# Mutating a nanobody against the endoribonuclease YbeY

The nanobody covers a surface of *Limosilactobacillus reuteri* YbeY built mainly from helices and loops, where phenylalanines and leucines lie among histidines and charged residues.

Target sequence: MDLEIFDQTTAQLPNEQLEMVRDLLQYAAKELSLSENTEMSLTFVNNPEIKKLNAQYRNVDRATDVLSFAAEEAGDETPIIMDPEMAAEIPVNLGDLFISIDKVAEQAKFLGHSVDRELGFLAVHGFLHLNGYDHEEPADEEKMFKLQREILDGYGLTR

Starting nanobody: QVQLVESGGGMVQPGGSLRLSCAASGFAFEYASLSWVRRAPGKGPEWVSTIAGFDDATSYAESVEGRFTISRDNAKNTLYLQMNSLKPEDTALYYCAKIALYGSPDGYDYWGQGTQVTVSS

Predicted complex (target, then binder):
């Protein structure tokens, strides 16, 4: 998977955390059997920036922990596929994630998790949303969270 | 439809114990993060304890650490709060609250009705 990671936070994340998130999402892509042509981005921000994004694109004037903008759900970026070999050459864009590192720190403390555990959890959660999983109904919720647990446990991300 | 129903409150002397229960339905209980929150007379809500979804990691307010234990039984969809060494300042209405799912606005999205705990001699 072609994963672009941007750090727009004031304090900047340690390289070890950026590398862990990259490795985790590459593992998750393999677990979903995504093509090597799959693309996505992940941008780390602080609460002010994610609040602006949430207000601008979702009409909710509050900070949140993760925002996902799925390209496939937008519907207007679907390519015309003429044959299977050409379709295999076209990149599959999942979309973009935004994660507030301020919310990660708050939630890690509140839940009794390490920052790495909470960060990885949010990254996988947003990644599953970009892949069309949701939690609108209890059955959908169960399916998504079971898969999320399987990915985190298989990678070995502990508390 | 999400429902949270607390029980187990009552009157107890200082130094006594109570166990609160919260029966839950309408969501994937094992994966949800849940809190106990209390409201003393004339005060705003005070966070007591949280149990995390997925791994059952726990956290406590400093005022209750070492005396209260949060736990849950996923087979019964029930959250518990074991309260030991109770003090008059623990007198409050105790709520079970569900933490909003990731990617939603932060905070609690569902609350129970509360169960009254009164600690007096």
């Amino acid at each position: 998977m072609d994963l672009e990671i941007f750090d727009q936070t004031t304090a900047q994340l340690p390289n070890e955390q950026l590398e862990m998130v990259r490795d985790l999402l590459q593992y998750a892509a393999k677990e979903l059997s995504l093509s090597e042509n799959t693309e996505m981005s992940l941008t780390f921000v602080n609460n002010p920036e994610i609040k602006k994004l949430n207000a601008q694109y979702r009409n909710v004037d509050r900070a949140t922990d993760v925002l996902s903008f799925a390209a496939e759900e937008a519907g207007d970026e679907t390519p015309i596929i003429m044959d299977p070999e050409m379709a295999a050459e076209i990149p599959v864009n999942l979309g973009d994630l935004f994660i507030s590192i301020d919310k990660v720190a708050e939630q890690a403390k509140f839940l009794g998790h390490s920052v790495d555990r909470e960060l990885g959890f949010l990254a996988v959660h947003g990644f599953l949303h970009l892949n069309g999983y949701d939690h609108e109904e209890p059955a959908d919720e169960e399916k998504m969270f079971k898969l999320q647990r399987e990915i985190l446990d298989g990678y070995g991300l502990t508390r | 439809q999400v429902q949270l129903v607390e029980s187990g409150g009552g009157m107890v002397q200082p130094g006594g114990s109570l166990r609160l229960s919260c029966a839950a339905s309408g969501f994937a209980f094992e994966y949800a993060s849940l809190s106990w929150v209390r409201r003393a007379p004339g005060k705003g809500p005070e966070w007591v304890s949280t149990i995390a979804g997925f791994d059952d990691a726990t956290s406590y307010a400093e005022s209750v650490e070492g005396r209260f234990t949060i736990s849950r039984d996923n087979a019964k969809n029930t959250l518990y709060l074991q309260m030991n060494s109770l003090k008059p300042e623990d007198t409050a209405l105790y709520y079970c609250a569900k933490i909003a799912l990731y990617g939603s606005p932060d905070g609690y999205d569902y609350w129970g009705q509360g169960t009254q705990v009164t600690v007096s001699s």

All structures here are computed, so every effect on binding is a prediction rather than a measurement. Each mutant is made from, and compared with, the baseline, meaning the best design so far. Numbering is sequential along each chain, not an antibody scheme. Mutated positions belong to the binder, and the residues they contact belong to YbeY.

## D55I

In CDR2, D55 hydrogen-bonds to H113 and rests against it, forms a salt bridge with R117, and makes a backbone hydrogen bond to R159. Changing it to isoleucine gives a predicted loss. The mutant cannot be placed reliably on the target, but a hydrocarbon side chain probably suits these polar partners poorly.

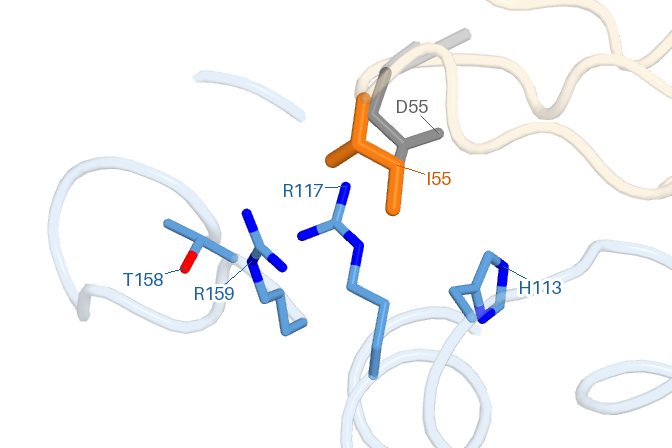
D55I beside target H113, R117 and R159, with the old side chain gray, the new one orange and target residues blue. Dashes in these pictures mark polar contacts in a single prediction; the text follows the consensus of the predictions, so the two can differ.

## T50I

T50, also in CDR2, lies against F110. With isoleucine here the mutant scores level with the baseline and is not kept. I50 reaches L111 as well, but binder A57 and I99 lose contacts, perhaps cancelling any benefit.

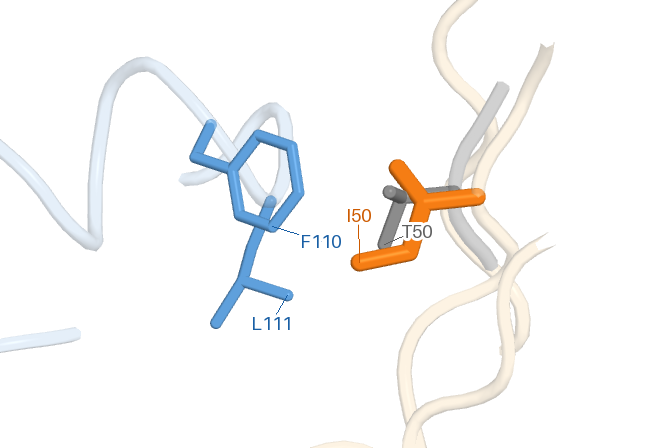
T50I with target F110 and L111.

## S35D

S35 of CDR1, which only grazes F110, becomes aspartate. The predicted effect is negative. D35 finds no steady partner, and contacts shift elsewhere, with binder L101 leaving H135 and F145. An unpaired charge near a hydrophobic surface may be the cost.

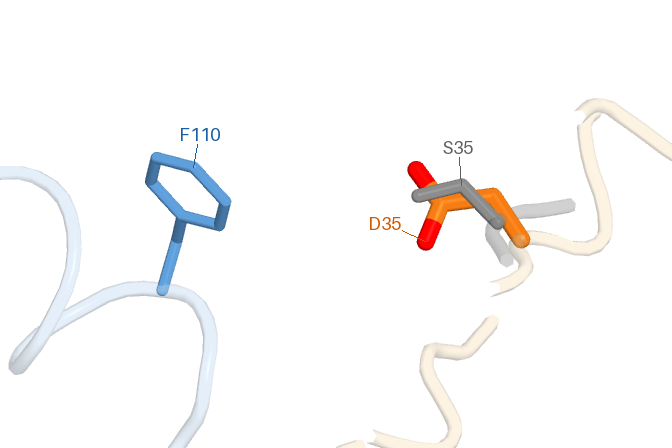
S35D with target F110.

## F54M and Y108S

F54 in CDR2 contacts F121, F145 and R149, with a backbone hydrogen bond to the last, while Y108 in CDR3 hardly reaches F110. With methionine and serine in their places, the mutant is a better predicted binder and becomes the baseline.

M54 keeps the packing against F121 and R149, and S108 has no lasting contact. Binder A28 and Y31 now reach E142, and binder L101 trades H135 and F145 for Q107. Flexible methionine may let the loops settle differently, though neither mutation can be credited alone.

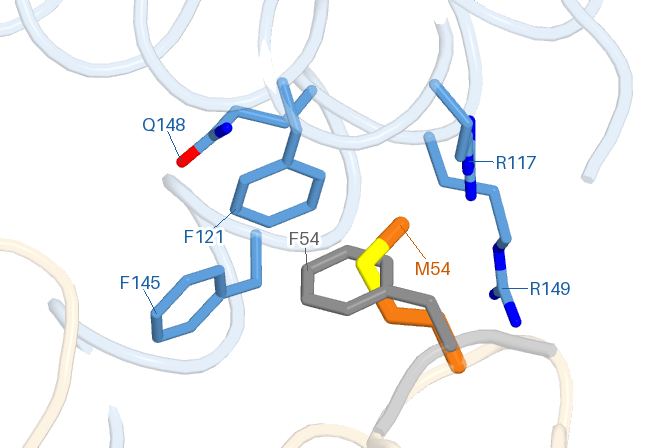
F54M with target F121, F145 and R149.

## S33T

S33 in CDR1 brushes L111. Threonine leaves predicted binding about the same, and the baseline stands. With its extra methyl group, T33 meets L111 more fully, apparently to no net benefit.

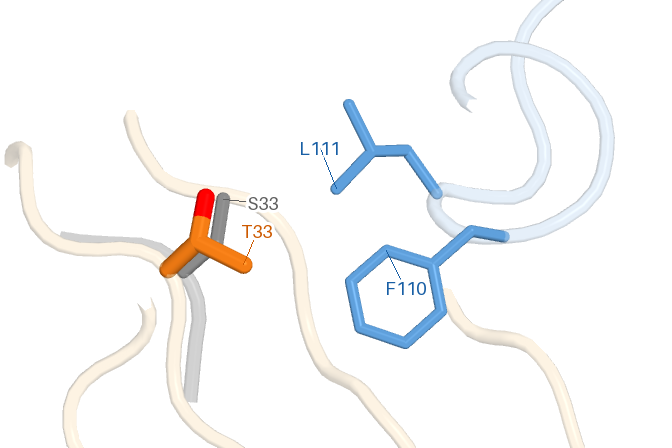
S33T with target F110 and L111.

## A28E and A52F

Two alanines are enlarged. A28 in CDR1 touches E141 and E142, with a backbone hydrogen bond to E141, and A52 in CDR2 sits against L111. The result is a large predicted loss, with no dependable model of the complex. Glutamate may be repelled by the two acids, and phenylalanine may not fit, but this mutant cannot separate the effects.

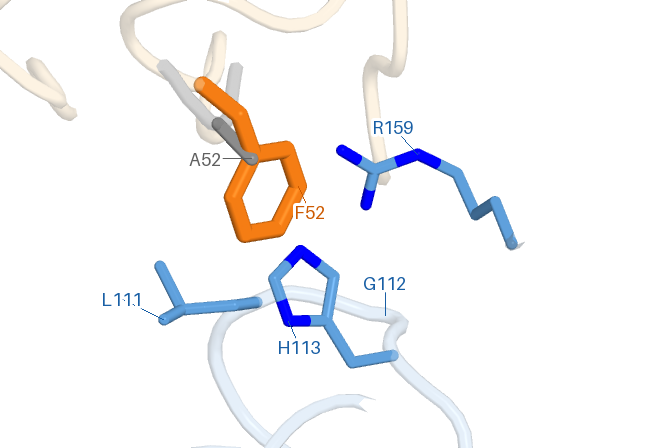
A52F with target L111, H113 and R159.

## D55Y and Y102G

Tyrosine replaces D55, the partner of H113, R117 and R159, and glycine replaces Y102 in CDR3. Y102 nestles among E118, F121, L122, H125 and F145, hydrogen-bonds to E118, and makes backbone hydrogen bonds to D65 and H125.

The mutant scores far below the baseline, and its position on the target is uncertain. Removing the ring probably empties a pocket, although the change at 55 may contribute too.

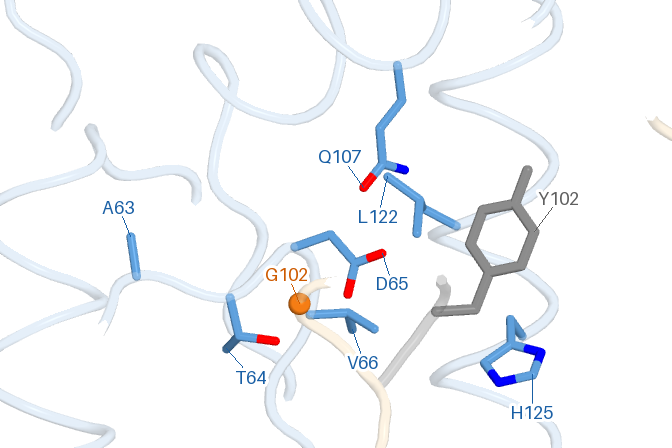
Y102G laid onto the earlier design's pose, with target D65, L122 and H125.

## S33T and P105S

Threonine again replaces S33 at the edge of L111, while serine replaces P105, a CDR3 residue resting on H135. The predicted effect is neutral, and neither is retained. T33 contacts L111, S105 only skims E136, and binder Y102 loses its hydrogen bond to E118. Small gains and losses may balance.

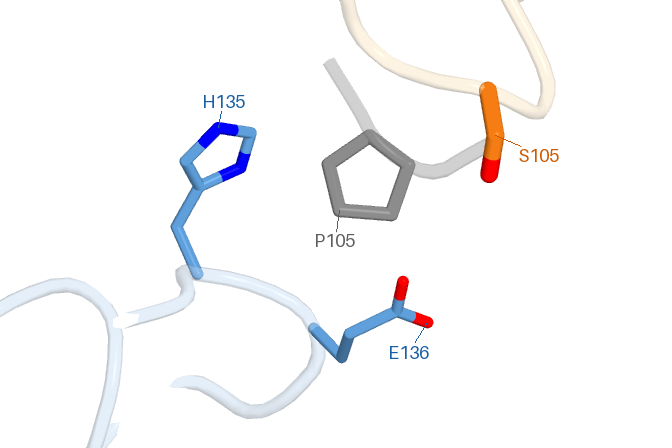
P105S with target H135 and E136.

## G103D

G103 in CDR3 offers only a backbone hydrogen bond to D65. Aspartate brings a predicted gain and is carried forward. D103 preserves that bond, leans on V66 and forms a salt bridge with R58, while binder M54, D55 and Y102 also add contacts. A side chain here seems to use surface that glycine cannot reach.

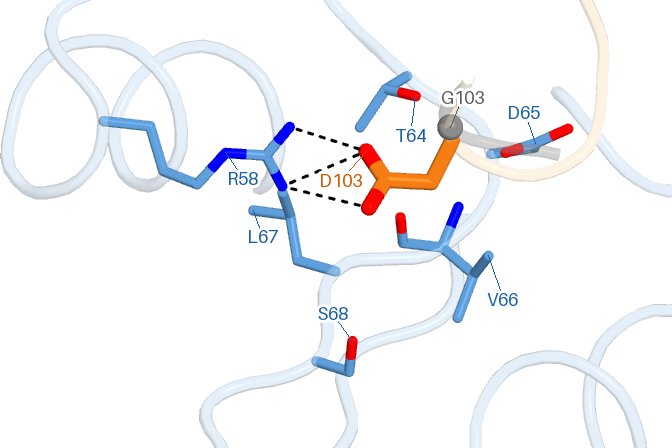
G103D with target R58, D65 and V66.

## L101R and S104E

Both mutations add charge to CDR3, where L101 contacts Q107 and L111, and S104 lightly touches R62 and H135. The pair scores about the same as the baseline, which stays.

R101 keeps L111 and forms a salt bridge with E118, but binder Y102 loses its hold on E118 and hydrogen-bonds to Q148. E104 lies near the like-charged E141. The new salt bridge may simply replace one interaction with another.

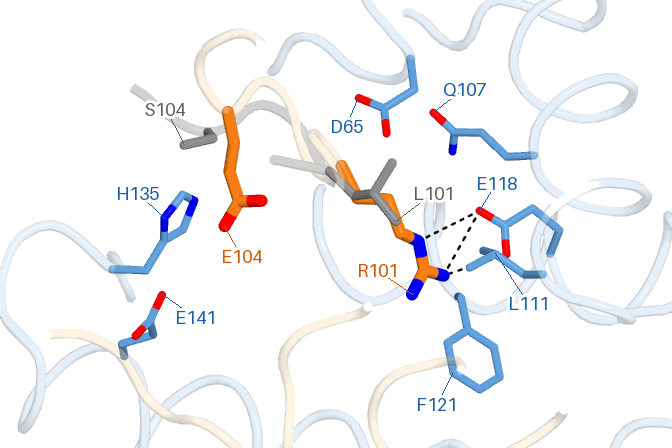
L101R and S104E with target L111, E118, H135 and E141.

## Y102F

This mutation removes only the hydroxyl of Y102, which hydrogen-bonds to E118 while the ring lies against F121, L122 and H125. The mutant is a poorer predicted binder. F102 still occupies the pocket, but the bond to E118 is gone, as are the backbone bonds to D65, H125 and H135. The hydroxyl probably helps position the whole residue.

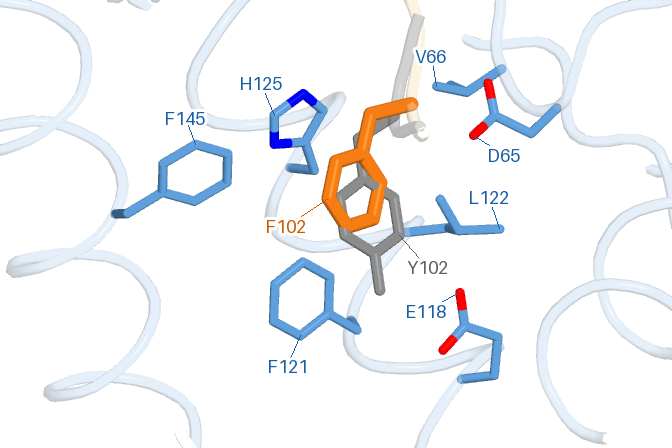
Y102F with target E118, F121, L122 and H125.

## S33T and S104E

These mutations replace two serines with only glancing contacts, S33 to L111 and S104 to R62 and H135. No clear predicted gain or loss follows, so the baseline holds. T33 settles against L111 and E104 against H135, though repulsion from target E141 may offset the added contact.

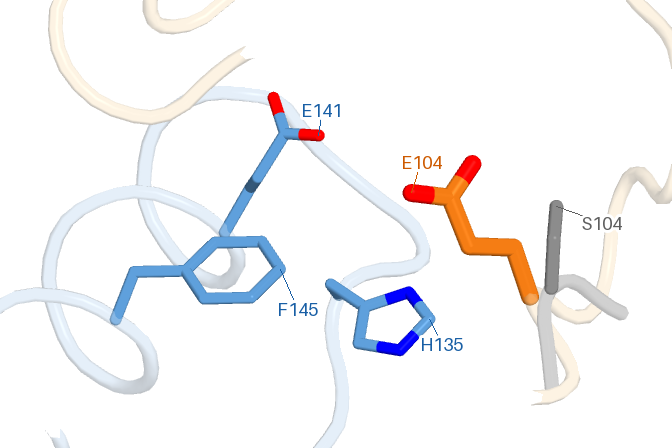
S104E with target H135, E141 and F145.

## I99F and D103N

In CDR3, I99 touches F110 and becomes phenylalanine. D103, the partner of R58, D65 and V66, becomes asparagine. The predicted effect is positive, and both enter the baseline.

F99 stays on F110. N103 gives up the salt bridge but keeps the other contacts and adds a hydrogen bond to the backbone of V66. Its amide can donate hydrogen bonds, which a carboxylate cannot. That bond, aromatic packing at 99, or both could explain the gain.

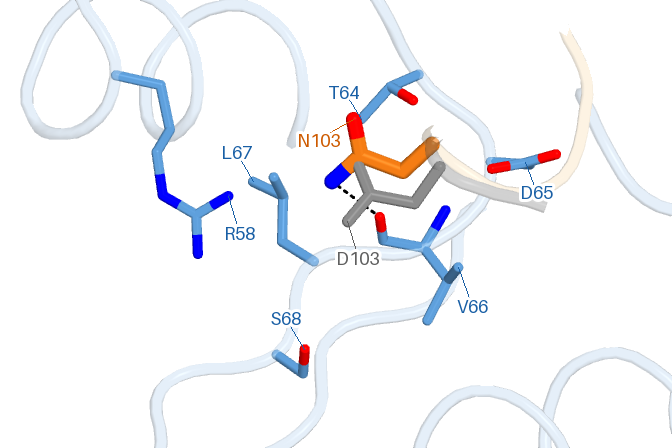
D103N with target R58, D65 and V66.

## L101R

Arginine now replaces L101, the neighbour of Q107 and L111, as a single mutation. This mutant scores below the baseline. R101 again pairs with E118, and binder Y102 again loses its hydrogen bond there. This time the bonds from Y102 to H125 and from binder N103 to V66 also disappear. That wider disturbance may be why this mutant fares worse than its baseline when the earlier pair does not.

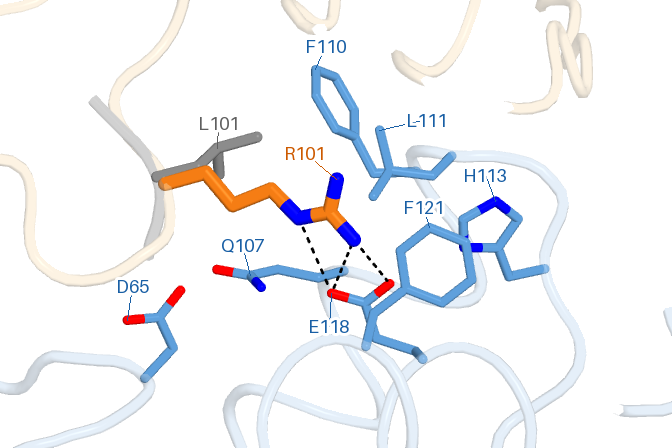
L101R with target Q107, L111 and E118.

## A52F

A52, which sits against L111, becomes phenylalanine with binder A28 left intact. The mutant is a far poorer predicted binder. The ring touches L111, H113 and F121, while neighbouring binder M54 loses R149. More contacts need not mean a better fit: the bulk probably disturbs how CDR2 sits.

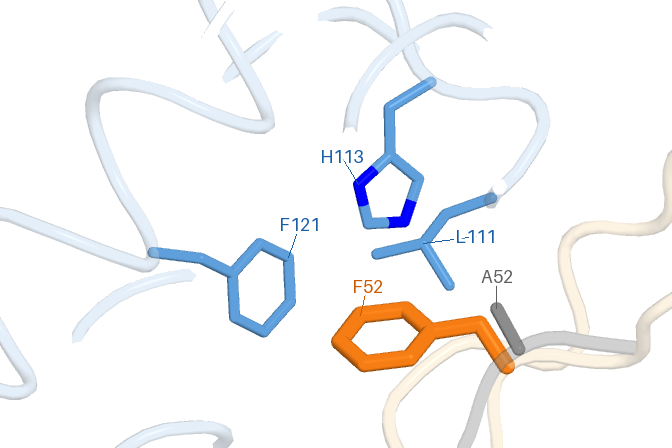
A52F with target L111, H113 and F121.

## S104E

S104, in faint contact with H135, is the only residue changed. Glutamate makes no appreciable predicted difference and is not adopted. It lies against H135 but close to the negative E141, so packing and repulsion may cancel.

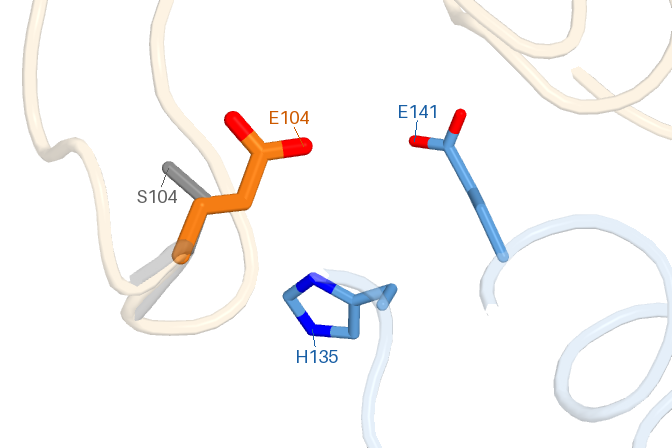
S104E with target H135 and E141.

## S33T

S33 still just reaches L111 when threonine is tried on the current baseline. This time there is a predicted loss. T33 meets L111 as it does in the earlier neutral mutants, so the contacts do not explain the difference.

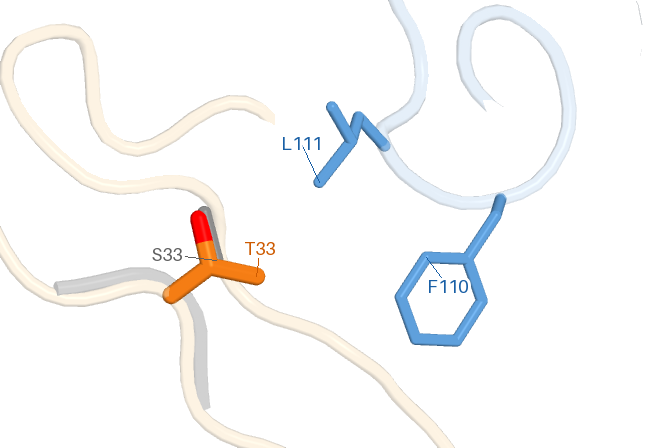
S33T beside target F110 and L111.

## D55N

Asparagine keeps the shape of D55, the partner of H113, R117 and R159, but removes its charge. The mutant is a comparable predicted binder, and aspartate stays. N55 loses R117 and R159, yet still hydrogen-bonds to H113 and adds a bond to the backbone of T158. Set beside D55I, this suggests that hydrogen bonding matters more here than charge.

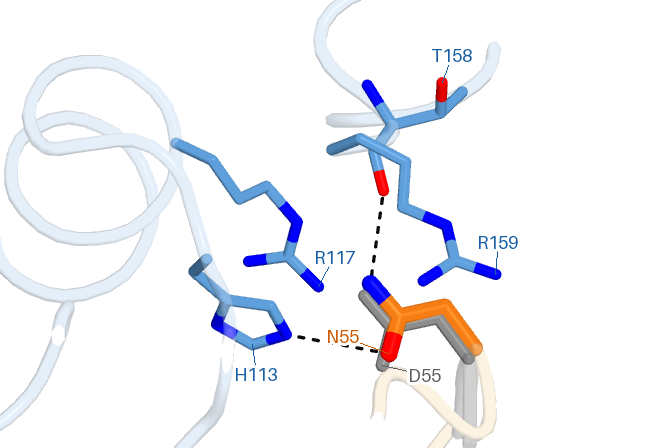
D55N with target H113, R117, T158 and R159.

## The final design and the target's preferences

The best design carries F54M, I99F, G103N (by way of aspartate) and Y108S. It is a far better predicted binder than the starting nanobody, with moderate confidence in its modelled interface.

Final sequence: QVQLVESGGGMVQPGGSLRLSCAASGFAFEYASLSWVRRAPGKGPEWVSTIAGMDDATSYAESVEGRFTISRDNAKNTLYLQMNSLKPEDTALYYCAKFALYNSPDGSDYWGQGTQVTVSS

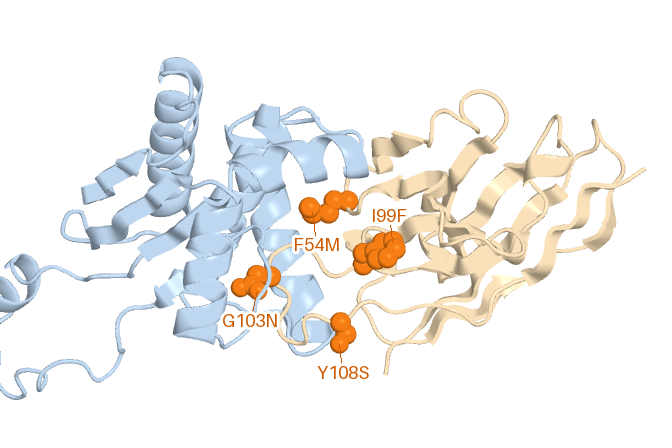
The final complex, with the target pale blue, the binder pale orange and side chains that differ from the start as orange spheres.

The predictions favor a tyrosine at binder position 102, with its ring among target F121, L122, H125 and F145 and its hydroxyl on E118. Beside it, they prefer leucine to arginine at 101, and aspartate or asparagine at 103 to reach target D65 and V66. Position 55 likewise suits a short hydrogen-bonding side chain, facing target H113.

Hydrophobic contacts carry much of the rest. Binder W47, T50 and F99 surround target F110, a small A52 fits against L111, and M54 covers F121 and F145, although F99 and M54 are each tested only alongside another mutation. In CDR1, A28, E30 and Y31 meet target E141, R149 and F145 respectively.

The predictions argue against bulk at binder position 52, a hydrophobic residue at 55, aspartate at 35, and removing either the ring or the hydroxyl at 102. Extra contact at 33, 50 or 104 brings no predicted gain.